Designing a minibinder against a bacterial Knr4/Smi1-like protein

The surface this binder covers, on a bacterial Knr4/Smi1-like domain-containing protein, is a patchwork of helix, strand and loop. A tyrosine, a phenylalanine and a few leucines offer greasy footholds, glycines leave the loop backbone open to approach, and aspartates and glutamates supply plenty of negative charge.

The target sequence is: MSVNIEKIIQLQKRLNVIFPQLYFDFLCEIEDGDVFEVEGSGICIYSCSDLEERNQTYQINEFEPNYFLIGQDGDLGYFVKTDSPDDNSIFSNDLGALGSLEMKKEANDIFDFAKGILLIDR

The starting binder, with 68 residues and two helices, is: MSEEKERLKKEKIKEARAIIIGEGLRRVKEMPARAGIRSAKTQLEITKIMEKIFMKEYNEVVAEIKKL

The predicted pose of the binder on its target:
């Protein structure tokens, strides 16, 4: 089953975060327990089951308390904001530079991101 | 402990993170290309194996920095 809404709600309560609505919707649509691979890239987007462990591993709450790690491509992490639930934007940063480098906005929402529709840095 | 001393410790911790975690993950990211590993999922599994070592080293260095 690809949808476990109660599991996502309990995760949000346990971690005291509010996911952006489109990201919540995306988590409901993908298979839980496996990663979603963004076609044509090295990017993996985590499913609900992995989220707590992935954020704990890289100590996101300590270095970026207003963001939540949702995927990675090796040293590059991808994030949603947790302090602005109306902002569906997807951000990136170097997992080794958290707290040092400013987040880069990559996409307007998770559905664009998952399709590889990224913002172009001019 | 002065504010400047604490600020310098935070800067050292940031530096340790960049060297240990950032450079470590970059090195692992390049390994699968040499081994013919192509899938993002497989690459993540290899990264997860190695990141345990990187995070252990990083946490030990941070603990020593906090003692300064």
């Amino acid at each position: 089953m690809s949808v476990n809404i109660e599991k996502i709600i309990q995760l949000q309560k346990r971690l005291n975060v509010i996911f952006p609505q489109l990201y919540f919707d995306f988590l409901c649509e993908i298979e839980d327990g496996d990663v979603f691979e963004v076609e044509g890239s090295g990017i993996c987007i985590y499913s609900c089951s992995d989220l707590e462990e992935r954020n704990q591993t890289y100590q996101i709450n300590e270095f970026e308390p207003n963001y939540f790690l949702i995927g990675q491509d090796g040293d590059l992490g991808y994030f949603v904001k947790t302090d602005s639930p109306d902002d569906n934007s997807i951000f990136s940063n170097d997992l080794g530079a958290l707290g040092s480098l400013e987040m880069k906005k990559e996409a307007n929402d998770i559905f664009d991101f998952a399709k590889g529709i990224l913002l172009i840095d001019r | 402990m002065s504010e400047e001393k604490e600020r310098l410790k935070k800067e050292k911790i940031k530096e340790a993170r960049a060297i240990i975690i950032g450079e470590g993950l970059r090195r692992v990211k390049e390994m699968p290309a040499r081994a013919g590993i192509r899938s993002a999922k497989t690459q993540l599994e290899i990264t997860k194996i190695m990141e345990k070592i990187f995070m252990k080293e990083y946490n030990e260095v941070v603990a020593e920095i906090k003692k300064l």

Every structure and binding outcome here is a computer prediction, with nothing measured in the lab. Each round edits the best design so far, called the template.

Round 1 makes three edits to the starting binder: R17S in the first helix, and A40N and K41V in the second. Computed binding goes down sharply. In the template, R17 hydrogen bonds to the backbone of target Y58 and L95, A40 rests on target E37 and G42, and K41 forms a salt bridge with target D34. The variant cannot be placed reliably on the target, and the blame cannot be divided among its edits.

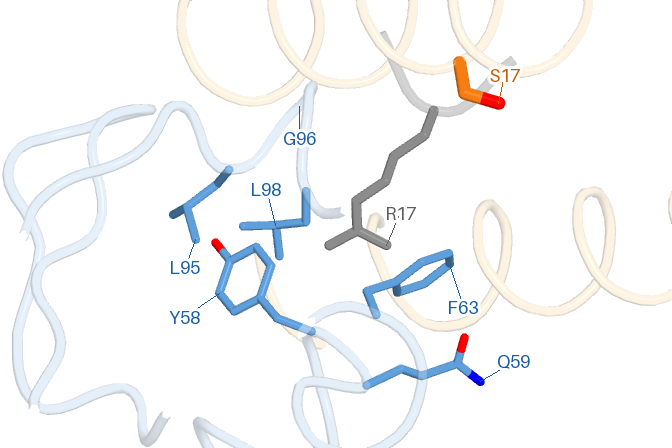
R17S near target Y58, F63, L95 and G96, with the old side chain in gray, the new one in orange and target residues in blue. Each close-up shows one of several predicted models, with close polar atoms joined by dashes; some don't hold up in repeat predictions, and the text doesn't count them.

Round 2 tries T47N in the second helix, and the result is predicted to bind more weakly. The threonine only grazes target Y58 and Q72, and the asparagine only grazes Q72 and G74. The cost may arise elsewhere: despite new packing by binder K14 and L44, binder R26 and K29 lose some of their contact with target D75 and D73.

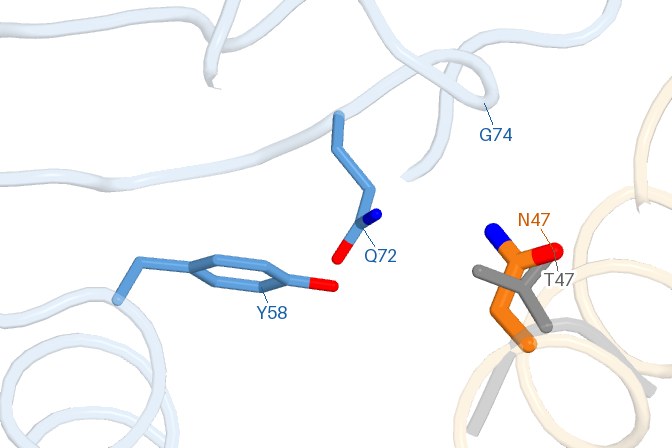
T47N beside target Y58, Q72 and G74.

Round 3 combines I19V, A40P and E51D, which together are predicted to be helpful. Position 19 has no lasting contact either way, and P40 lies against target E37 as the alanine did. D51 keeps the glutamate's salt bridge to target R54 and hydrogen bond to target Y58, but the shorter side chain no longer sits close to the like charge of target E53. Binder K48 also gains a salt bridge to target D50. Reduced repulsion is a plausible explanation, though no edit is tested alone. All three enter the template.

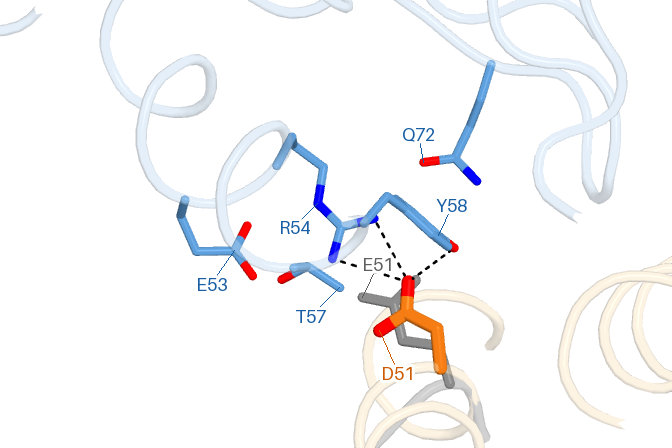
E51D among target E53, R54 and Y58.

Round 4 edits the binder's own tyrosine in the second helix, Y58F, and computed binding goes up. The tyrosine hardly meets target Q59 and F63, whereas the phenylalanine packs against F63. Dropping the hydroxyl probably lets the ring settle more comfortably against its nonpolar neighbor. This design becomes the template.

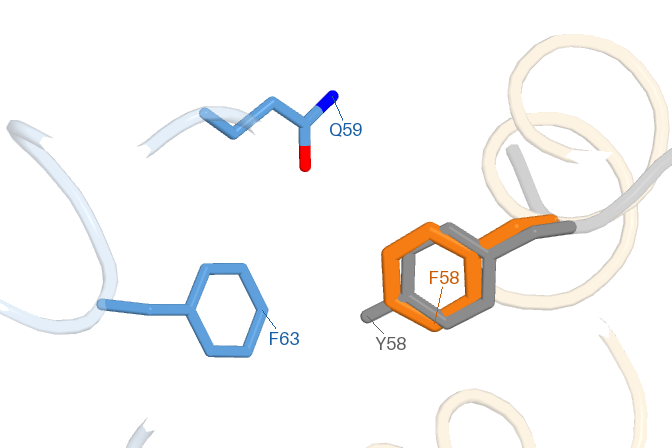
The binder's Y58F edit next to target Q59 and F63.

Round 5 brings K14R, I21L and K66R, a set predicted to be harmless but no help. R14 hydrogen bonds to the backbone of target G99, L21 trades contact with target G96 for L95, and R66 forms a new salt bridge with target E62. Added contacts need not improve a prediction, and the template stays.

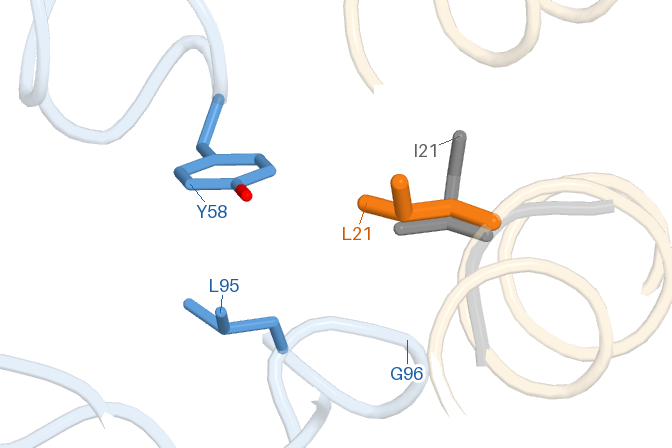
I21L with target Y58, L95 and G96.

Round 6 makes L25A in the first helix, giving what is expected to be a much weaker binder. The leucine nestles among target Y58, G74, D75 and L95, while the alanine reaches only D75. Next door, binder R26 loses its salt bridges to target D75 and D94. The leucine seems both to fill a hydrophobic hollow and to keep its charged neighbor in position.

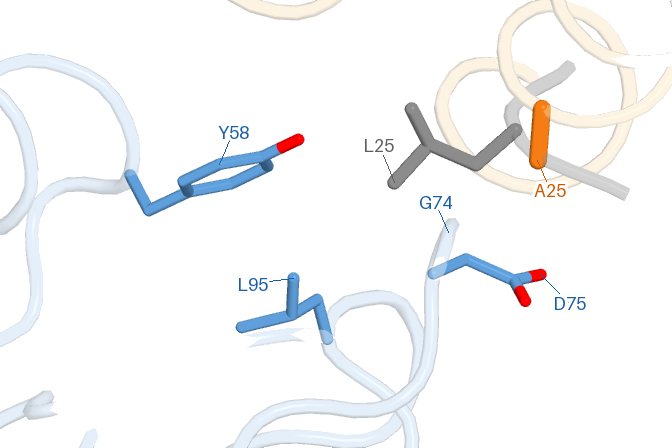
L25A amid target Y58, G74, D75 and L95.

Round 7 takes I21L alone, and computed binding holds about level. Both isomers lean on target Y58, with isoleucine also touching target G96 and leucine L95. Either shape appears adequate, and the template keeps I21.

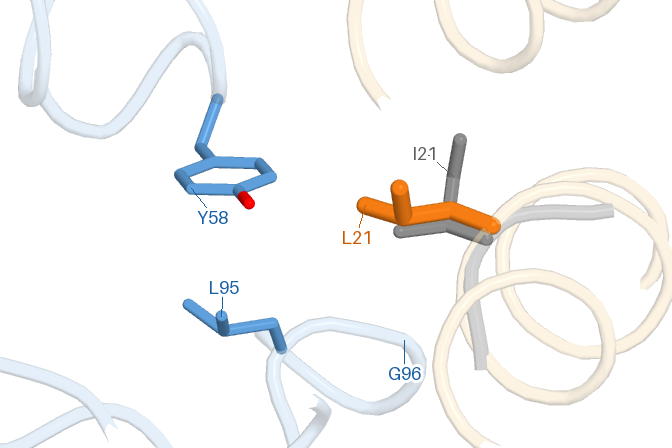
I21L facing target Y58, L95 and G96.

Round 8 puts R17N, A18L and L25I into the first helix. The combination is predicted to be very harmful. N17 reaches only target G96, giving up arginine's hydrogen bonds to target Y58 and L95 and its packing against F63 and L98. L18 preserves the backbone hydrogen bond to target G96, while I25 loses touch with target L95. The losses at binder positions 17 and 25 are the likelier causes.

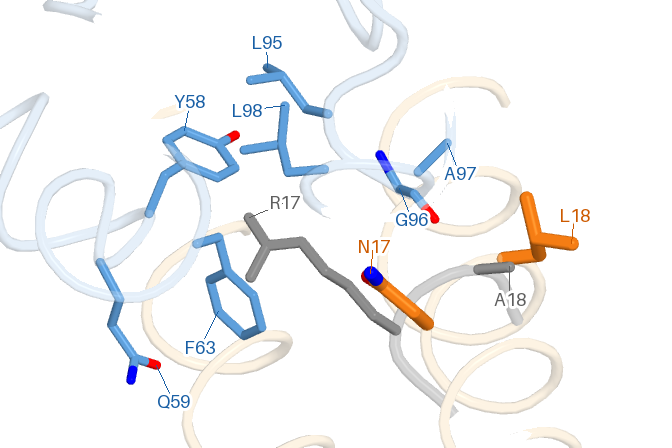
R17N and A18L near target Y58, F63, L95, G96 and L98.

With G22L, K41H and N59T in round 9, computed binding goes down steeply. L22 presses on target D75 where glycine made little contact. H41 replaces the salt bridge to target D34 with a hydrogen bond, and T59 still bonds to target Q59. Binder R26 loses its bridge to target D94, and binder K29 loses part of its hold on target D73, perhaps because of the added bulk at position 22.

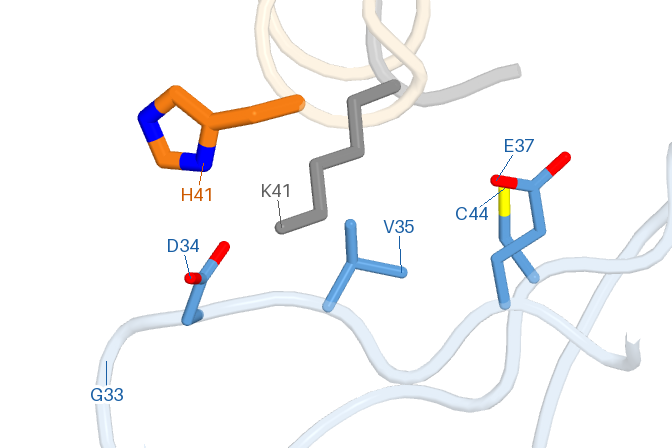
K41H alongside target D34, V35 and E37.

Round 10 introduces L25Y, K48M and M55F, and the design is predicted to bind far more weakly. It has no dependable modelled arrangement, so only the old contacts offer clues. Aromatic rings may be too large where L25 and M55 sat against target Y58, and methionine cannot replace K48's salt bridge to target D50.

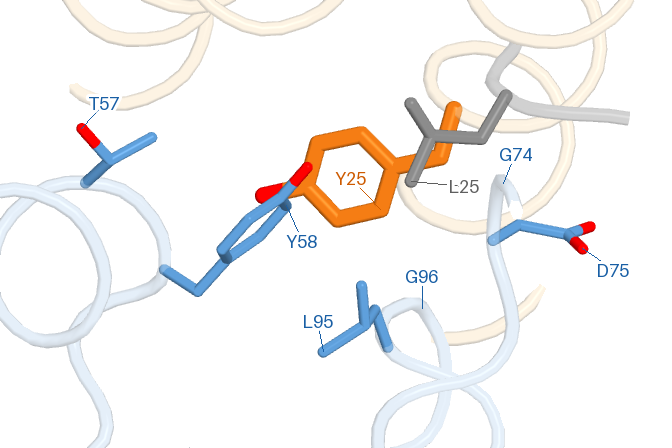
L25Y with target Y58, G74, D75 and L95.

Round 11 tests R17T, L44I and N59Q. This too is expected to be a much weaker binder, and where it would sit is uncertain. In the template, L44 rests on target C44 and Q72, and N59 bonds to target Q59. Threonine is probably too short to reach the backbone that R17 holds, although the other edits may contribute.

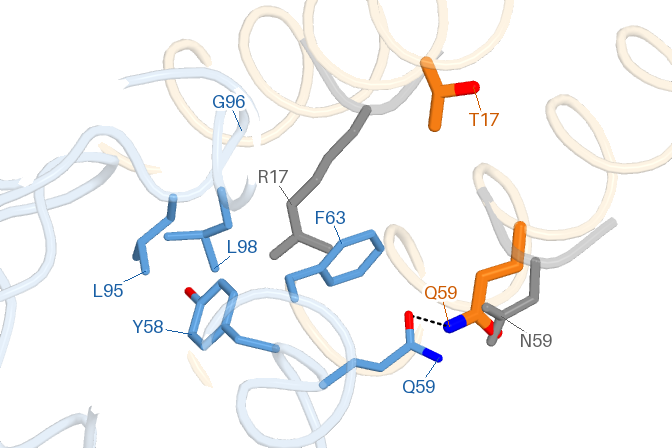
R17T and N59Q near target Y58, Q59, F63 and L95.

Round 12's edit, A18K, is predicted to be harmless, with no real gain. Alanine and lysine make the same backbone-to-backbone hydrogen bond with target G96, which likely explains why the side chain matters little in this swap. The template keeps A18.

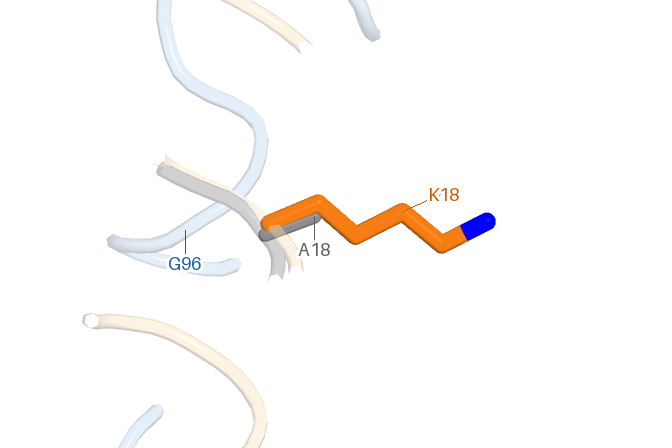
A18K beside target G96.

Round 13 makes R17Y alone, and computed binding goes down a long way. The variant finds no convincing placement on the target. Arginine can donate hydrogen bonds to the backbone of target Y58 and L95 while lying against F63, G96 and L98, and a stiff tyrosine ring presumably cannot do both jobs. Here the loss traces to position 17 itself.

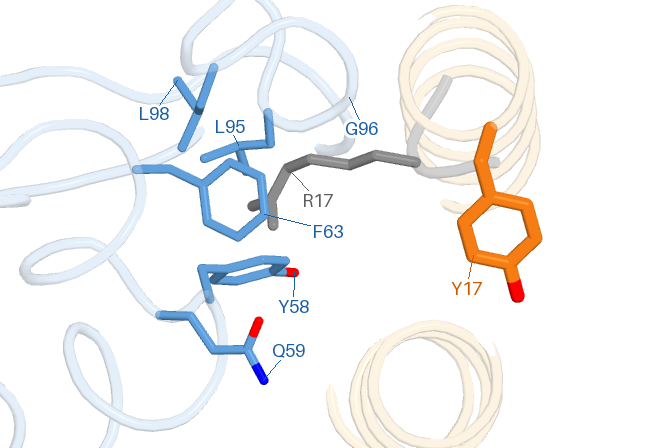
R17Y, laid onto the template's pose, with target Y58, F63, L95 and G96.

Round 14 isolates K14R, which leaves predicted binding about the same. The lysine skims target G96, G99 and S100, and the arginine settles against S100. This looks like a peripheral contact, and the edit is not kept.

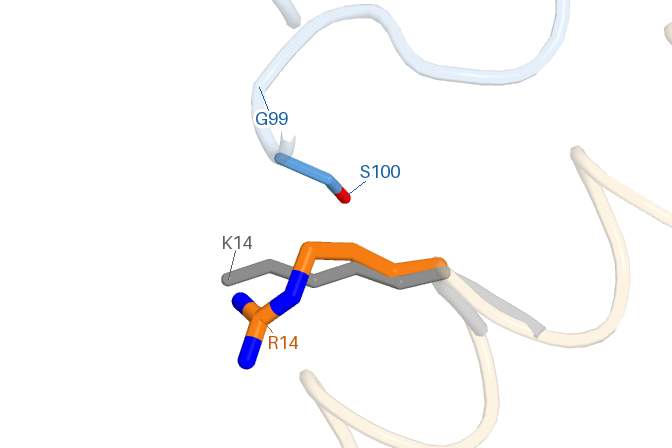
K14R next to target G99 and S100.

Round 15 groups G22T, K41W and F58W, and the trio is predicted to be strongly harmful. T22 touches target D75 and hydrogen bonds to target D94, which loses its salt bridge with binder R26. W41 lies against target D34 without lysine's charge pairing, while W58 still meets target F63. As in round 9, filling position 22 coincides with removing K41, so their effects cannot be separated.

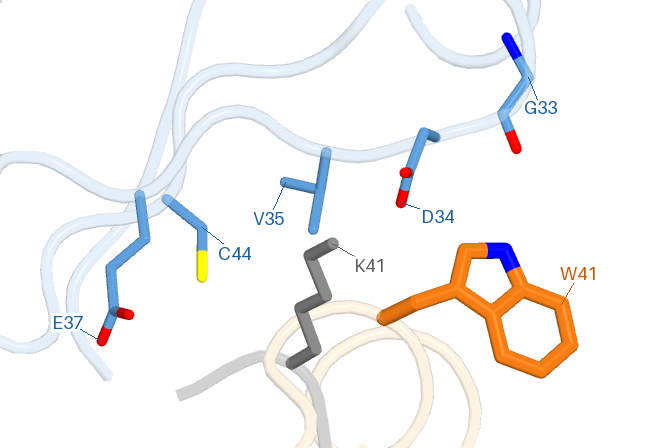
K41W by target G33, D34, V35 and E37.

In round 16, N59D leaves computed binding essentially unchanged. Aspartate has nearly the shape of asparagine and keeps the hydrogen bond to target Q59, so the added charge seems tolerated. N59 stays in the template.

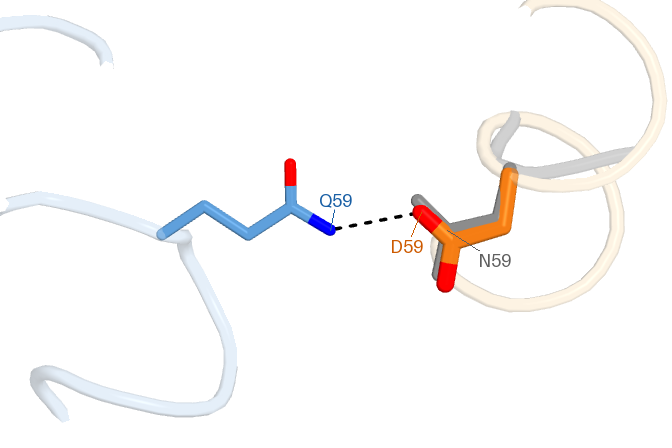
N59D opposite target Q59.

Round 17 applies R17K, L25M and K52Y, yielding a design predicted to bind much more weakly. No trustworthy complex emerges. Lysine retains R17's charge but lacks its broad hydrogen-bonding head, methionine lacks L25's branched shape, and tyrosine cannot form K52's salt bridge to target E53. Any of these could contribute.

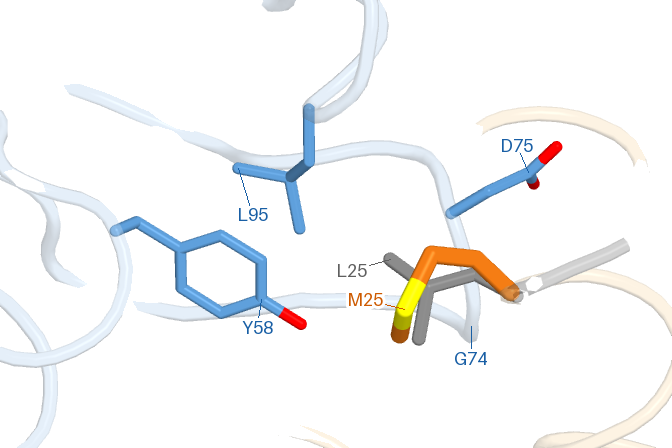
L25M among target Y58, G74, D75 and L95.

Round 18 reverses a charge with K52E, which is predicted to be harmless. The lysine pairs with target E53 and touches T57, but also sits near the positive target R54. The glutamate has no persistent contact, so attraction and repulsion may be lost together. The template is unchanged.

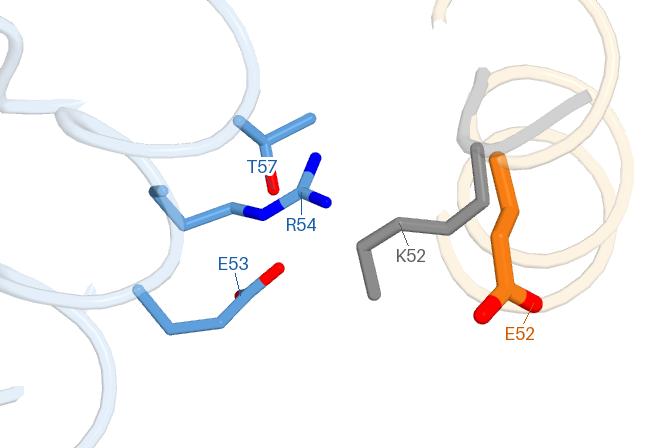
K52E near target E53, R54 and T57.

Round 19 places P40T, T47R and N59Y in the second helix, and computed binding goes down markedly. T40 adds a hydrogen bond to target E37, R47 merely brushes target G74, and Y59 trades the hydrogen bond to target Q59 for one to the backbone of T57. These contacts do not explain the drop. It may instead reflect binder K41 losing target D34 and V35, and binder K29 losing its hydrogen bond to target D73.

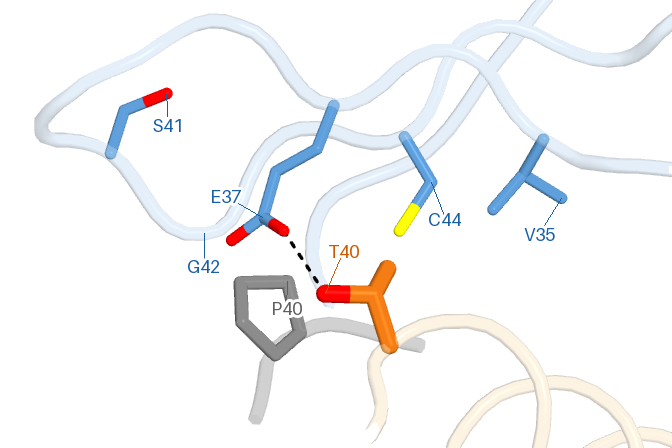
P40T with target V35, E37, G42 and C44.

The best design overall is the template from round 4, which carries I19V, A40P, E51D and Y58F and is predicted to bind more tightly than the start.

Its sequence is: MSEEKERLKKEKIKEARAVIIGEGLRRVKEMPARAGIRSPKTQLEITKIMDKIFMKEFNEVVAEIKKL

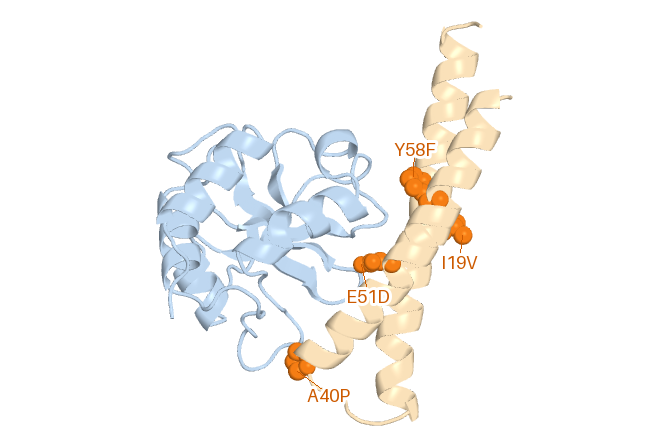
The whole final complex, with the target in pale blue, the binder in pale orange and the side chains that differ from the start as orange spheres.

On the binder's first helix, the predictions favor arginine at 17, to bond with the backbone of target Y58 and L95, and leucine at 25, to fill the space among target Y58, G74, D75 and L95. Every variant replacing either is predicted to bind far more weakly, including a single edit at each. Isoleucine or leucine serves at 21. Binder R26 and K29 face target D73, D75 and D94. Neither is edited, but their contacts repeatedly erode as computed binding falls, which suggests keeping both positive.

On the second helix, the predictions favor phenylalanine at 58 against target F63. With less certainty, because the evidence comes from combined edits, they favor proline at 40, aspartate at 51 near target R54, and lysine at 41 opposite target D34. Binder positions 14, 18, 52 and 59 tolerate the single swaps tried. The predictions argue against asparagine at 47, possibly against anything larger than glycine at 22, and against gaining new contacts at the expense of the salt bridges to the target's D34, D75 and D94.